Side-chain changes in an antibody Fv designed against a Nostoc terminase-domain protein

The target is a terminase ATPase subunit N-terminal domain-containing protein from Nostoc, modelled with this sequence: MKCPNCEATKISKNGHRRGKQSYICRHCGRQFLESYNTLGYRDSIKKYCLELYFKGMSFRAIERAIGVNHNTVINWVKQTTDYY

The starting binder is an antibody Fv: VH: QVQLVQSGAEVKKPGASVKVSCKASGYTFTSALLSWVRQAPGQGIEWMGWIRPYYDITNYAQKVQGRVTMTTDRSTSTAYMDLRSLRSDDTAVYYCAREKDEIDDDSVFNSGMDVWGQGTTVTVSS VL: DVVMTQSPLSLPVTLGQPASISCRSSQSLQYDEDNTLLNWFQQRPGQSPRRLIYKASNRASGVPDRFSGSGSGTDFTLKISRVEAEDVGFYYCMQSLGGTRTFGGGTKVEIK

Backbone model:
């Protein structure tokens, strides 16, 4: 299972909401339900944030401009490297 | 061993294009970026741009913007630099160089060009 | 764009003596308090460049300890404590802050 926001695999169960299993990403803090799917939209925003970062924009400046949590962008950058 | 092996020397006429290849081995191709630089005879080093194979993100130097295209083929771990509308002052040795990011918890920053290709001589003459 | 200026352009040295090369940038290369994104490269005659120093003062793997880098902000120095015959060639600084790369004009080190 991957976080729908940052694609990290460090996922914990986070109780139930309206009868569905809730999860929390231990990397970016996103909470989500078991039937969540935003992959297409995420790929477009992920690529854009990566372009901004590698062209010199800080993680926090990207958060202010785009609205994506800076820890999410940090994890996306790490996925493009040998970090793991 | 990390290696970058470039294509052979090229002789071109003004107005032509050249496509130089850089085959990478010994590391995960998508985990770093590749810069292209050039060095004219008896001159210093000029950065041309970089490509990150992850999503094919590019950034080109202003001097060559509009004449250069950098691409990758992930199936062969090969990067390409295509320079169009060649002029005599494009005569140079062209290098690819790997750049890795250094990472700690909150910081990601570049540590420079740690591995270099052997160079490709491109000669543009009438 | 960031401009990188090296001096001297040519540096004749005596074997076994120290050498010092200066590099200045048109703007600060500080990424954060601990990391300054200035690199040094050596290019021996007929060879590809190789990295000597990264983050202003960190010696790359396999680089002899007679090479050292120092400086912060906009002013940087590469030192060779005792020049050896194999140190002949060109030396370049390069900034890697942000999205672009800029090399200094180079310094030719030669034995006199």
């Amino acid at each position: 299972m991957k976080c729908p926001n940052c694609e990290a695999t460090k996922i914990s169960k986070n109780g139930h909401r309206r009868g569905k299993q809730s999860y929390i990403c231990r990397h970016c803090g996103r909470q989500f339900l078991e039937s969540y799917n935003t992959l297409g939209y995420r790929d477009s925003i992920k690529k854009y944030c990566l372009e901004l970062y590698f062209k010199g924009m800080s993680f926090r400046a990207i958060e202010r401009a785009i609205g994506v949590n800076h820890n999410t962008v940090i994890n996306w950058v790490k996925q493009t490297t040998d970090y793991y | 061993q990390v290696q970058l092996v470039q294509s052979g020397a090229e002789v071109k006429k003004p107005g032509a294009s050249v496509k130089v290849s850089c085959k990478a081995s010994g590391y995960t191709f998508t985990s770093a970026l590749l810069s292209w630089v050039r060095q004219a005879p008896g001159q210093g080093i000029e950065w041309m741009g970089w490509i990150r194979p992850y999503y094919d993100i590019t950034n080109y130097a202003q001097k060559v913007q509009g004449r250069v295209t950098m691409t990758t083929d992930r199936s062969t771990s090969t990067a390409y630099m295509d320079l169009r509308s060649l002029r005599s002052d494009d005569t140079a040795v062209y290098y690819c160089a790997r750049e890795k990011d250094e990472i700690d918890d909150d910081s990601v920053f570049n540590s420079g060009m740690d591995v270099w290709g052997q160079g490709t001589t491109v000669t543009v003459s009438s | 764009d960031v401009v990188m200026t090296q001096s001297p352009l040519s540096l004749p040295v005596t074997l076994g003596q120290p050498a010092s090369i200066s590099c200045r940038s048109s703007q600060s290369l500080q990424y954060d308090e601990d990391n300054t994104l200035l690199n040094w490269f050596q290019q021996r005659p007929g060879q590809s460049p190789r990295r000597l120093i990264y983050k202003a003062s960190n010696r790359a793997s396999g680089v002899p300890d007679r090479f050292s880098g120092s400086g912060s902000g906009t002013d940087f120095t590469l030192k060779i404590s005792r020049v050896e015959a194999e140190d002949v060639g060109f030396y370049y600084c390069m900034q890697s802050l942000g999205g672009t790369r800029t090399f200094g004009g180079g310094t030719k080190v030669e034995i006199k």

Numbering is sequential along each chain. H: and L: mark the binder's heavy and light chains, and target residues carry no prefix. All structures and binding outcomes are computed rather than measured.

The starting site is largely helical, with nonpolar residues such as L50 and F54 lying among lysines. CDR-H2 covers much of the stretch from K46 to K55, CDR-H3 reaches Y53, F59 and residues between V77 and Y83, and CDR-H1 meets T81 and D82. Each design is made from, and compared with, the best so far, called the incumbent.

1. The first design is H:Y55F/H:I103Q. H:Y55, in CDR-H2, rests against K46, K47 and L50, while H:I103, in CDR-H3, contacts K78, T81 and Y83. The pair is predicted to hurt binding severely. No reliable bound arrangement emerges, and this design cannot separate the loss of a hydroxyl from the replacement of a nonpolar side chain by an amide.

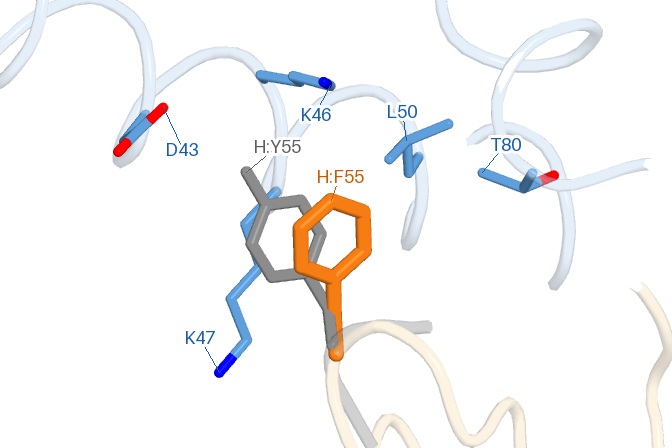
H:Y55F near D43, K46, K47 and L50 in superposed models, with the old side chain gray, the new one orange and target residues blue. Dashes in these pictures mark polar contacts in a single prediction; the text follows the consensus of the predictions, so the two can differ.

2. H:S31K/H:I57K replaces a CDR-H1 serine that touches T81 and hydrogen-bonds to D82, and a CDR-H2 isoleucine lying on L50 and E51. The prediction is of a much worse binder, whose placement is uncertain. Although each position has an acidic neighbour, two long cations may suit this lysine-rich surface poorly.

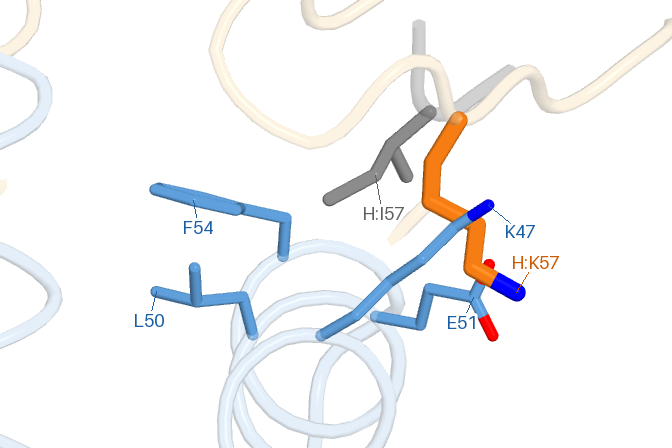
H:I57K in superposed models, with K47, L50, E51 and F54.

3. H:Y54R/H:I57F enlarges the same isoleucine and removes a CDR-H2 tyrosine that hydrogen-bonds to K46 and contacts L50 and T80. After these changes, the binder is expected to show a large loss in affinity. Repulsion from K46 and crowding by the new ring are both plausible, but there is no dependable structure to confirm either.

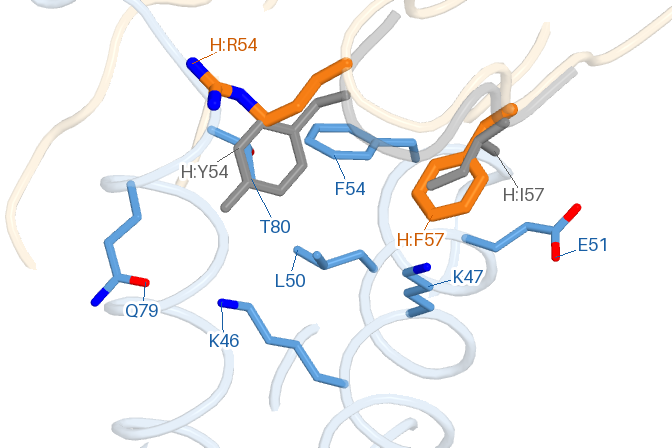
H:Y54R/H:I57F with K46, L50, E51 and T80.

4. H:Y55F now appears alone, removing only the hydroxyl from the ring beside K46, K47 and L50. With this change, the target is predicted to find the binder a far looser partner, and the complex is poorly defined. The change could therefore account for design 1 by itself. The hydroxyl seems to matter, although the starting contacts show no hydrogen bond to explain why.

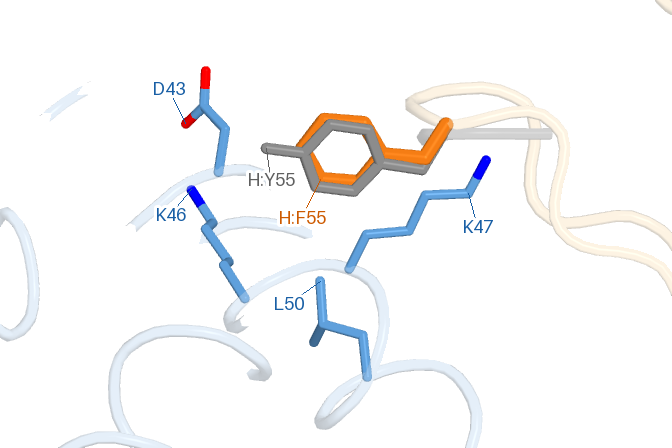
H:Y55F in superposed models, with D43, K46, K47 and L50.

5. H:Y55G/H:D104L removes that tyrosine's whole side chain and replaces a CDR-H3 aspartate that grazes K78. This binder is computed to be much weaker than the incumbent and cannot be placed reliably. Glycine presumably gives up both packing and hydroxyl, while the leucine's part is unknown.

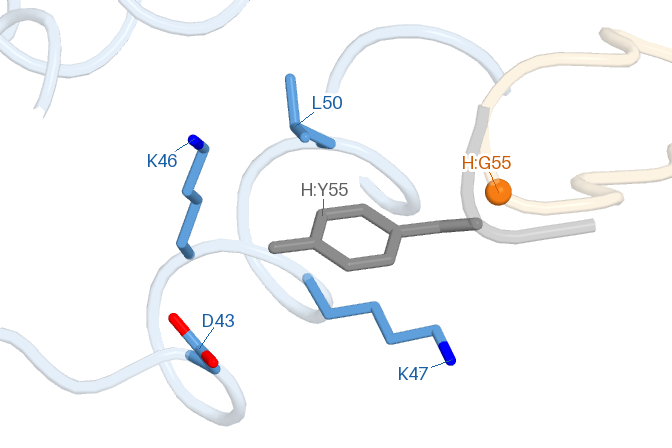
H:Y55G with D43, K46, K47 and L50.

6. H:T28W puts a large aromatic group in CDR-H1, where threonine only brushes D82. In a word, the predicted result is better, and this design becomes the incumbent. The tryptophan lies against R30 and D82. Nearby, the H:F29 backbone hydrogen-bonds to N5, and H:T30 contacts P4 and bonds to its backbone, although H:S31 loses its bond to D82. Widening the interface at a little-used edge probably outweighs that loss.

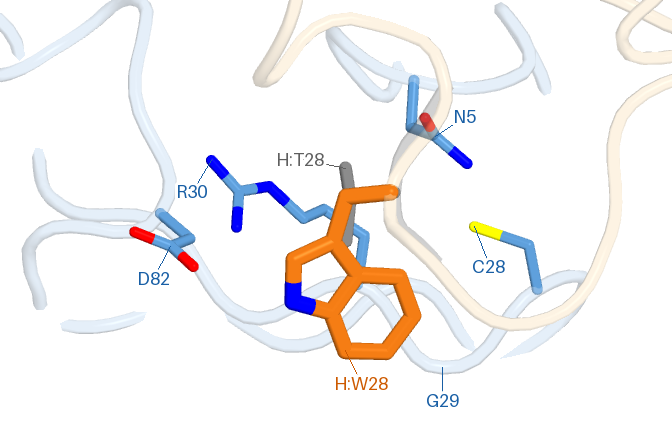
H:T28W in superposed models, with N5, G29, R30 and D82.

7. L:Y31K/L:G99D alters a CDR-L1 tyrosine hydrogen-bonded to Y53 and a CDR-L3 glycine in faint contact with F54, K55 and G56. Together the changes greatly harm predicted binding, leaving no trustworthy model of the complex. The loss of the tyrosine's bond may contribute, as may a charged side chain where the loop previously had none.

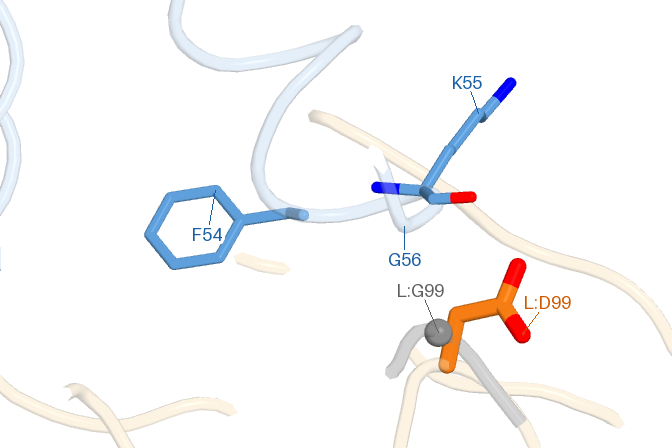
L:G99D with F54, K55 and G56.

8. H:D106N/L:G98I neutralises a CDR-H3 aspartate lying against I74 and adds bulk at a CDR-L3 glycine that skims F54 and G56. The calculation points to a far poorer binder with no settled position. A branched side chain may strain the glycine's loop, or the negative charge may be useful near this basic site.

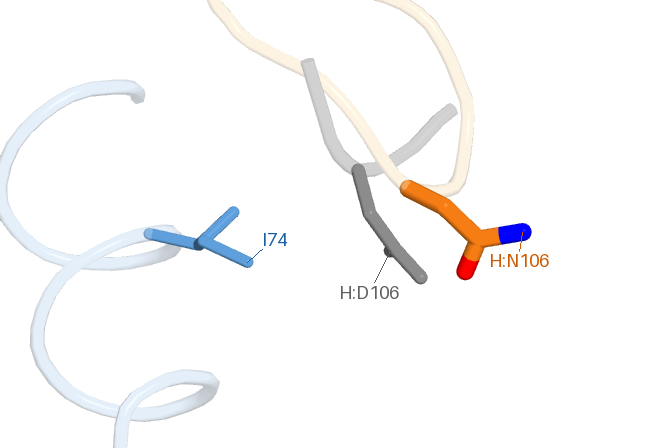
H:D106N beside I74.

9. H:Y55D/L:G99W changes the glycine bordering F54, K55 and G56 along with H:Y55, which in this incumbent hydrogen-bonds to D43 and contacts D43, K46, K47 and L50. After both changes, modelled affinity falls far below the incumbent's, and the new contacts are uncertain. Aspartate would put like charge near D43 in place of a hydrogen-bond donor, and tryptophan may not fit in CDR-L3.

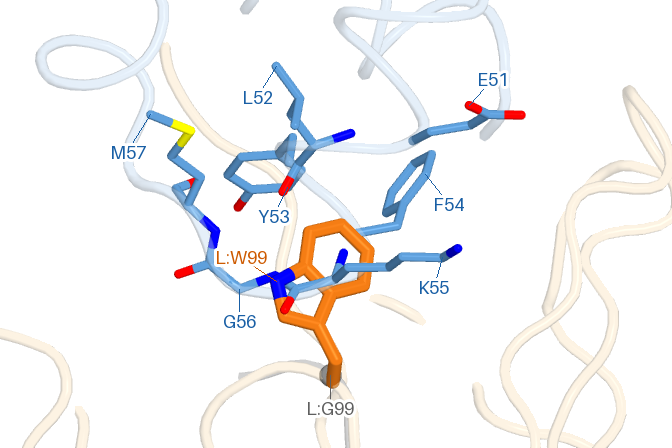
L:G99W in superposed models, with Y53, F54, K55 and G56.

10. H:R52F/H:S107T replaces a CDR-H2 arginine resting on F54 and a CDR-H3 serine without persistent target contact. With these built in, the target is expected to find a far tighter partner, and both are carried forward. H:F52 contacts F54, T80 and T81, whereas H:T107 only grazes F59, I74 and K78. Elsewhere, H:L33 gains F54, H:Y54 gains P4, H:I57 trades L50 for K47, and H:D101 and H:I103 leave T81. The ring probably suits this uncharged patch better than arginine does, although neither change is tested alone.

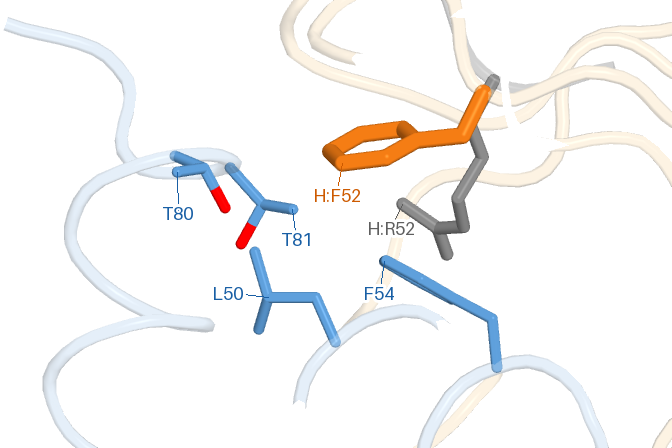
H:R52F with L50, F54, T80 and T81.

11. H:Y55W/H:V108Q exchanges the tyrosine bonded to D43 and a CDR-H3 valine that contacts V77 and K78 while its backbone bonds to Y53. The resulting binder is predicted to be much weaker than the incumbent. Tryptophan keeps the tyrosine's packing partners but lacks its hydrogen bond, and glutamine leaves the valine's partners for Y83. Also lost are the H:T58 backbone bond to K55, the H:D101 bond to Y53 and the H:I103 contact with K78. Both heavy-chain loops thus appear disturbed, and either change could be responsible.

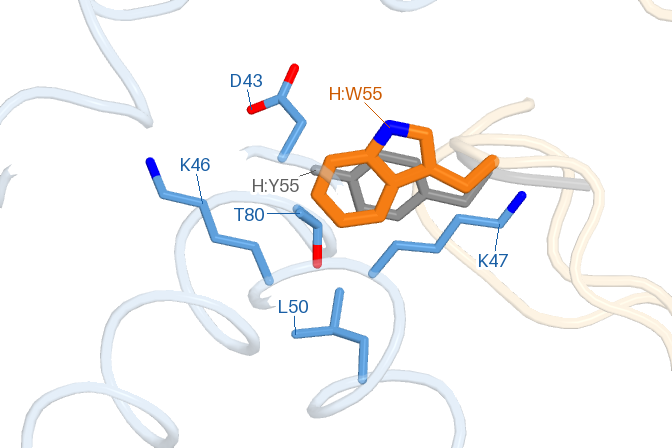
H:Y55W with D43, K46, K47 and L50.

12. H:S31D/H:Y55T places an acid where serine touches T81 and shortens the residue spanning D43, K46, K47 and L50. In brief, predicted binding is far worse. No bound geometry can be trusted, but threonine's hydroxyl is unlikely to reach as far as tyrosine's, and the aspartate may add a cost of its own.

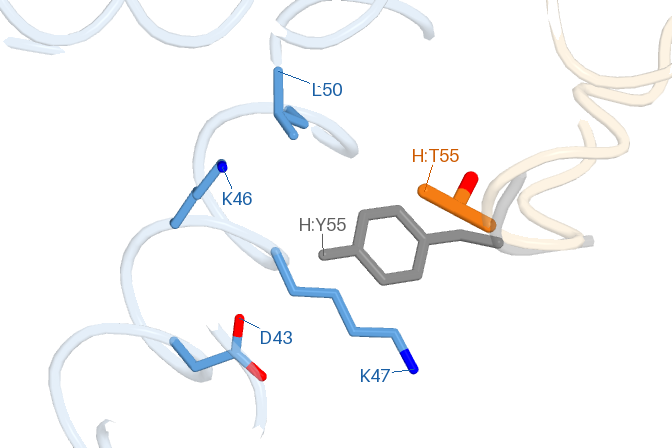
H:Y55T with D43, K46, K47 and L50.

13. L:Y31K is next considered alone, at a tyrosine that now only skirts Y53 and F59. It leaves predicted binding about the same, and the incumbent stays. The lysine finds no lasting partner, while H:V108 gains F59 and loses its backbone bond to Y53. The position seems peripheral here. This casts suspicion on L:G99D in design 7, though the tyrosine still made a hydrogen bond in that background.

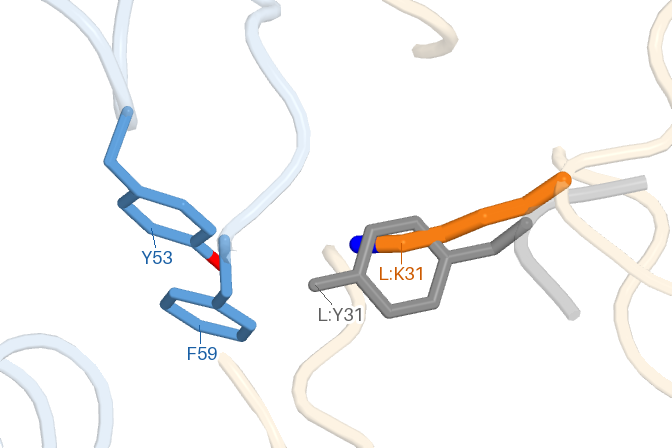
L:Y31K with Y53 and F59.

14. H:F109E/L:G99Y replaces a CDR-H3 phenylalanine lightly touching Y53 and the glycine whose backbone now bonds to that of K55. This is computed to be a much worse binder. The tyrosine keeps the backbone bond and leans on K55, but the glutamate makes no stable contact, H:T30 loses its packing against P4, and the H:T58 backbone bond to K55 disappears. Added bulk may disturb the arrangement around K55, though the new charge could also be at fault.

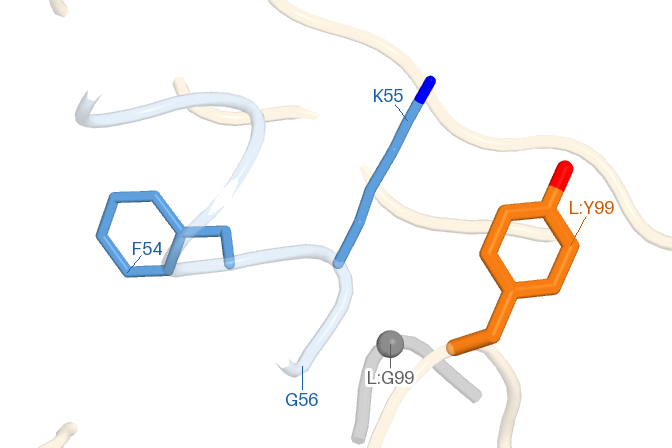
L:G99Y with F54, K55 and G56.

15. H:S31V/H:Y54E changes the serine on T81 and the tyrosine now lying against P4 and T80. After this pair, a steep drop in affinity is predicted. Valine contacts T80, and glutamate turns to Y36, touching it and forming a hydrogen bond. H:F52 loses T81, and H:K100 loses its bond to the T81 backbone. The new polar contact apparently cannot repay the disrupted packing around T80 and T81.

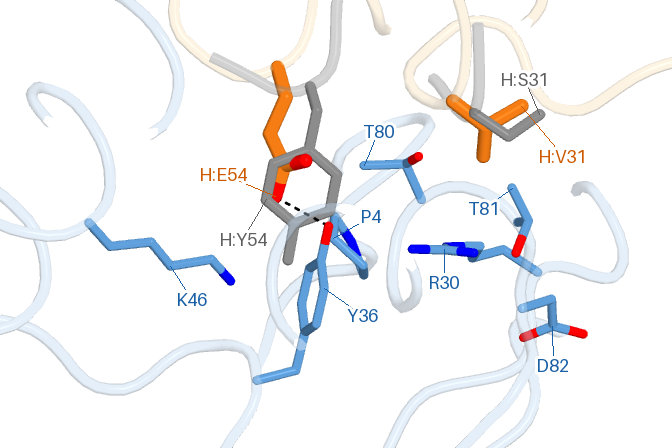
H:S31V/H:Y54E with P4, Y36, T80 and T81.

16. H:S31L/H:I57L puts leucine in place of both the serine on T81 and the isoleucine on K47 and E51. So altered, the binder is modelled as a far looser partner. H:L57 keeps the same neighbours, while H:L31 meets R30 and T80. Contacts appear elsewhere, including an H:T30 bond to the N5 backbone, but H:F52 loses T81, H:Y54 loses T80 and H:T58 loses its bond to K55. As in design 15, a larger residue in place of H:S31 may displace the CDR-H2 rings, although it is never isolated.

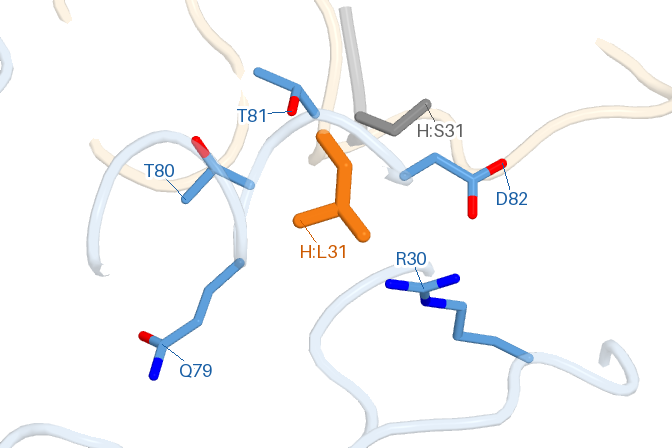
H:S31L with R30, T80, T81 and D82.

17. H:N59Y introduces a ring at a CDR-H2 asparagine that lies against K55. This binder is comparable to the incumbent in predicted strength and is not retained. Tyrosine also contacts K55, while H:R74 loses contact with E7 and H:K100 loses its bond to the T81 backbone. The position seems to tolerate bulk without offering it a new partner.

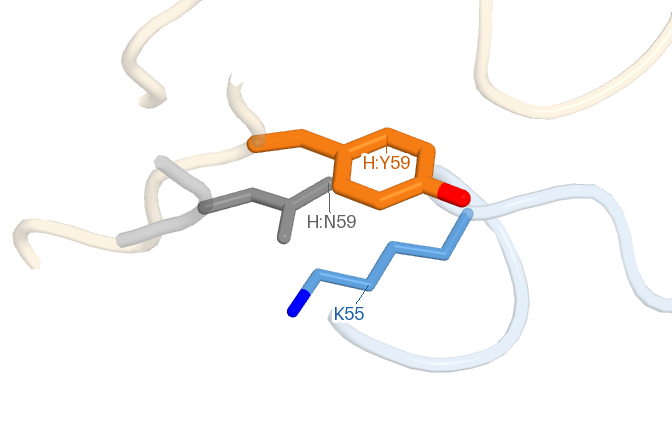
H:N59Y beside K55.

18. H:D101E/H:F109S lengthens a CDR-H3 aspartate hydrogen-bonded to Y53 and shrinks the phenylalanine that brushes the same residue. Put simply, predicted binding is better, and the pair is kept. Glutamate preserves the bond and adds packing against Y53, F54 and T81, while serine remains in marginal contact with Y53. H:V108 gains F59, and H:K100 loses its bond to the T81 backbone. The extra methylene plausibly improves the fit, though the serine may share the credit.

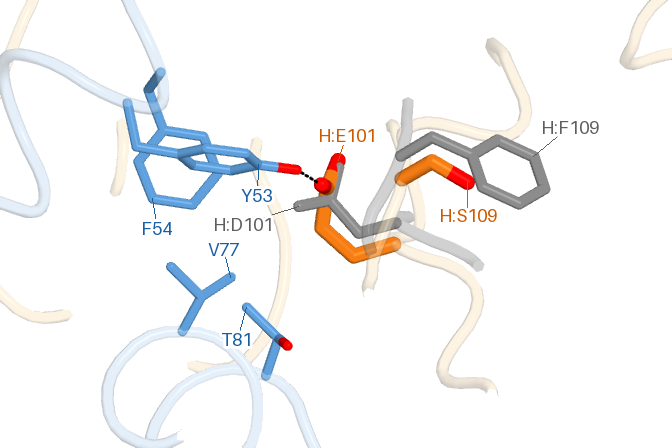
H:D101E/H:F109S with Y53, F54, V77 and T81.

The best design overall carries H:T28W/H:R52F/H:D101E/H:S107T/H:F109S. It is predicted to bind far better than the starting Fv, through a confidently modelled interface, and has this sequence: VH: QVQLVQSGAEVKKPGASVKVSCKASGYWFTSALLSWVRQAPGQGIEWMGWIFPYYDITNYAQKVQGRVTMTTDRSTSTAYMDLRSLRSDDTAVYYCAREKEEIDDDTVSNSGMDVWGQGTTVTVSS VL: DVVMTQSPLSLPVTLGQPASISCRSSQSLQYDEDNTLLNWFQQRPGQSPRRLIYKASNRASGVPDRFSGSGSGTDFTLKISRVEAEDVGFYYCMQSLGGTRTFGGGTKVEIK

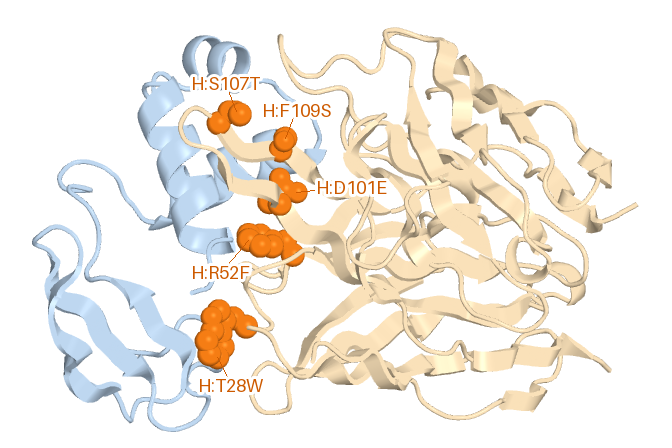
The final complex, with the target pale blue, the binder pale orange and side chains that differ from the start as orange spheres.

The predictions favor a heavy-chain interface built around F54, which is surrounded by the nonpolar H:L33, H:W50 and H:F52 and by H:E101, an acid long enough to pack while hydrogen-bonding to Y53. They also favor aromatic side chains farther out: H:W28 against G29, R30 and Y83, H:Y54 against P4 and T80, and H:Y55 along the helix from D43 to L50. The case for H:Y55 is particularly clear, since every design replacing it fares far worse, even when only the hydroxyl is removed. Aliphatic H:I57, H:I103 and H:V108 supply further packing, and backbone hydrogen bonds hold Y53, K55 and K78.

On the less direct evidence of paired changes, the predictions favor keeping H:S31 small, retaining L:G98 and L:G99, and avoiding charge in place of H:Y54 or a polar residue in place of H:V108. L:Y31K and H:N59Y are tolerated without benefit. Added contact appears most useful when it leaves the aromatic packing on F54, T80 and T81, and the hydrogen bonds to D43 and K55, intact.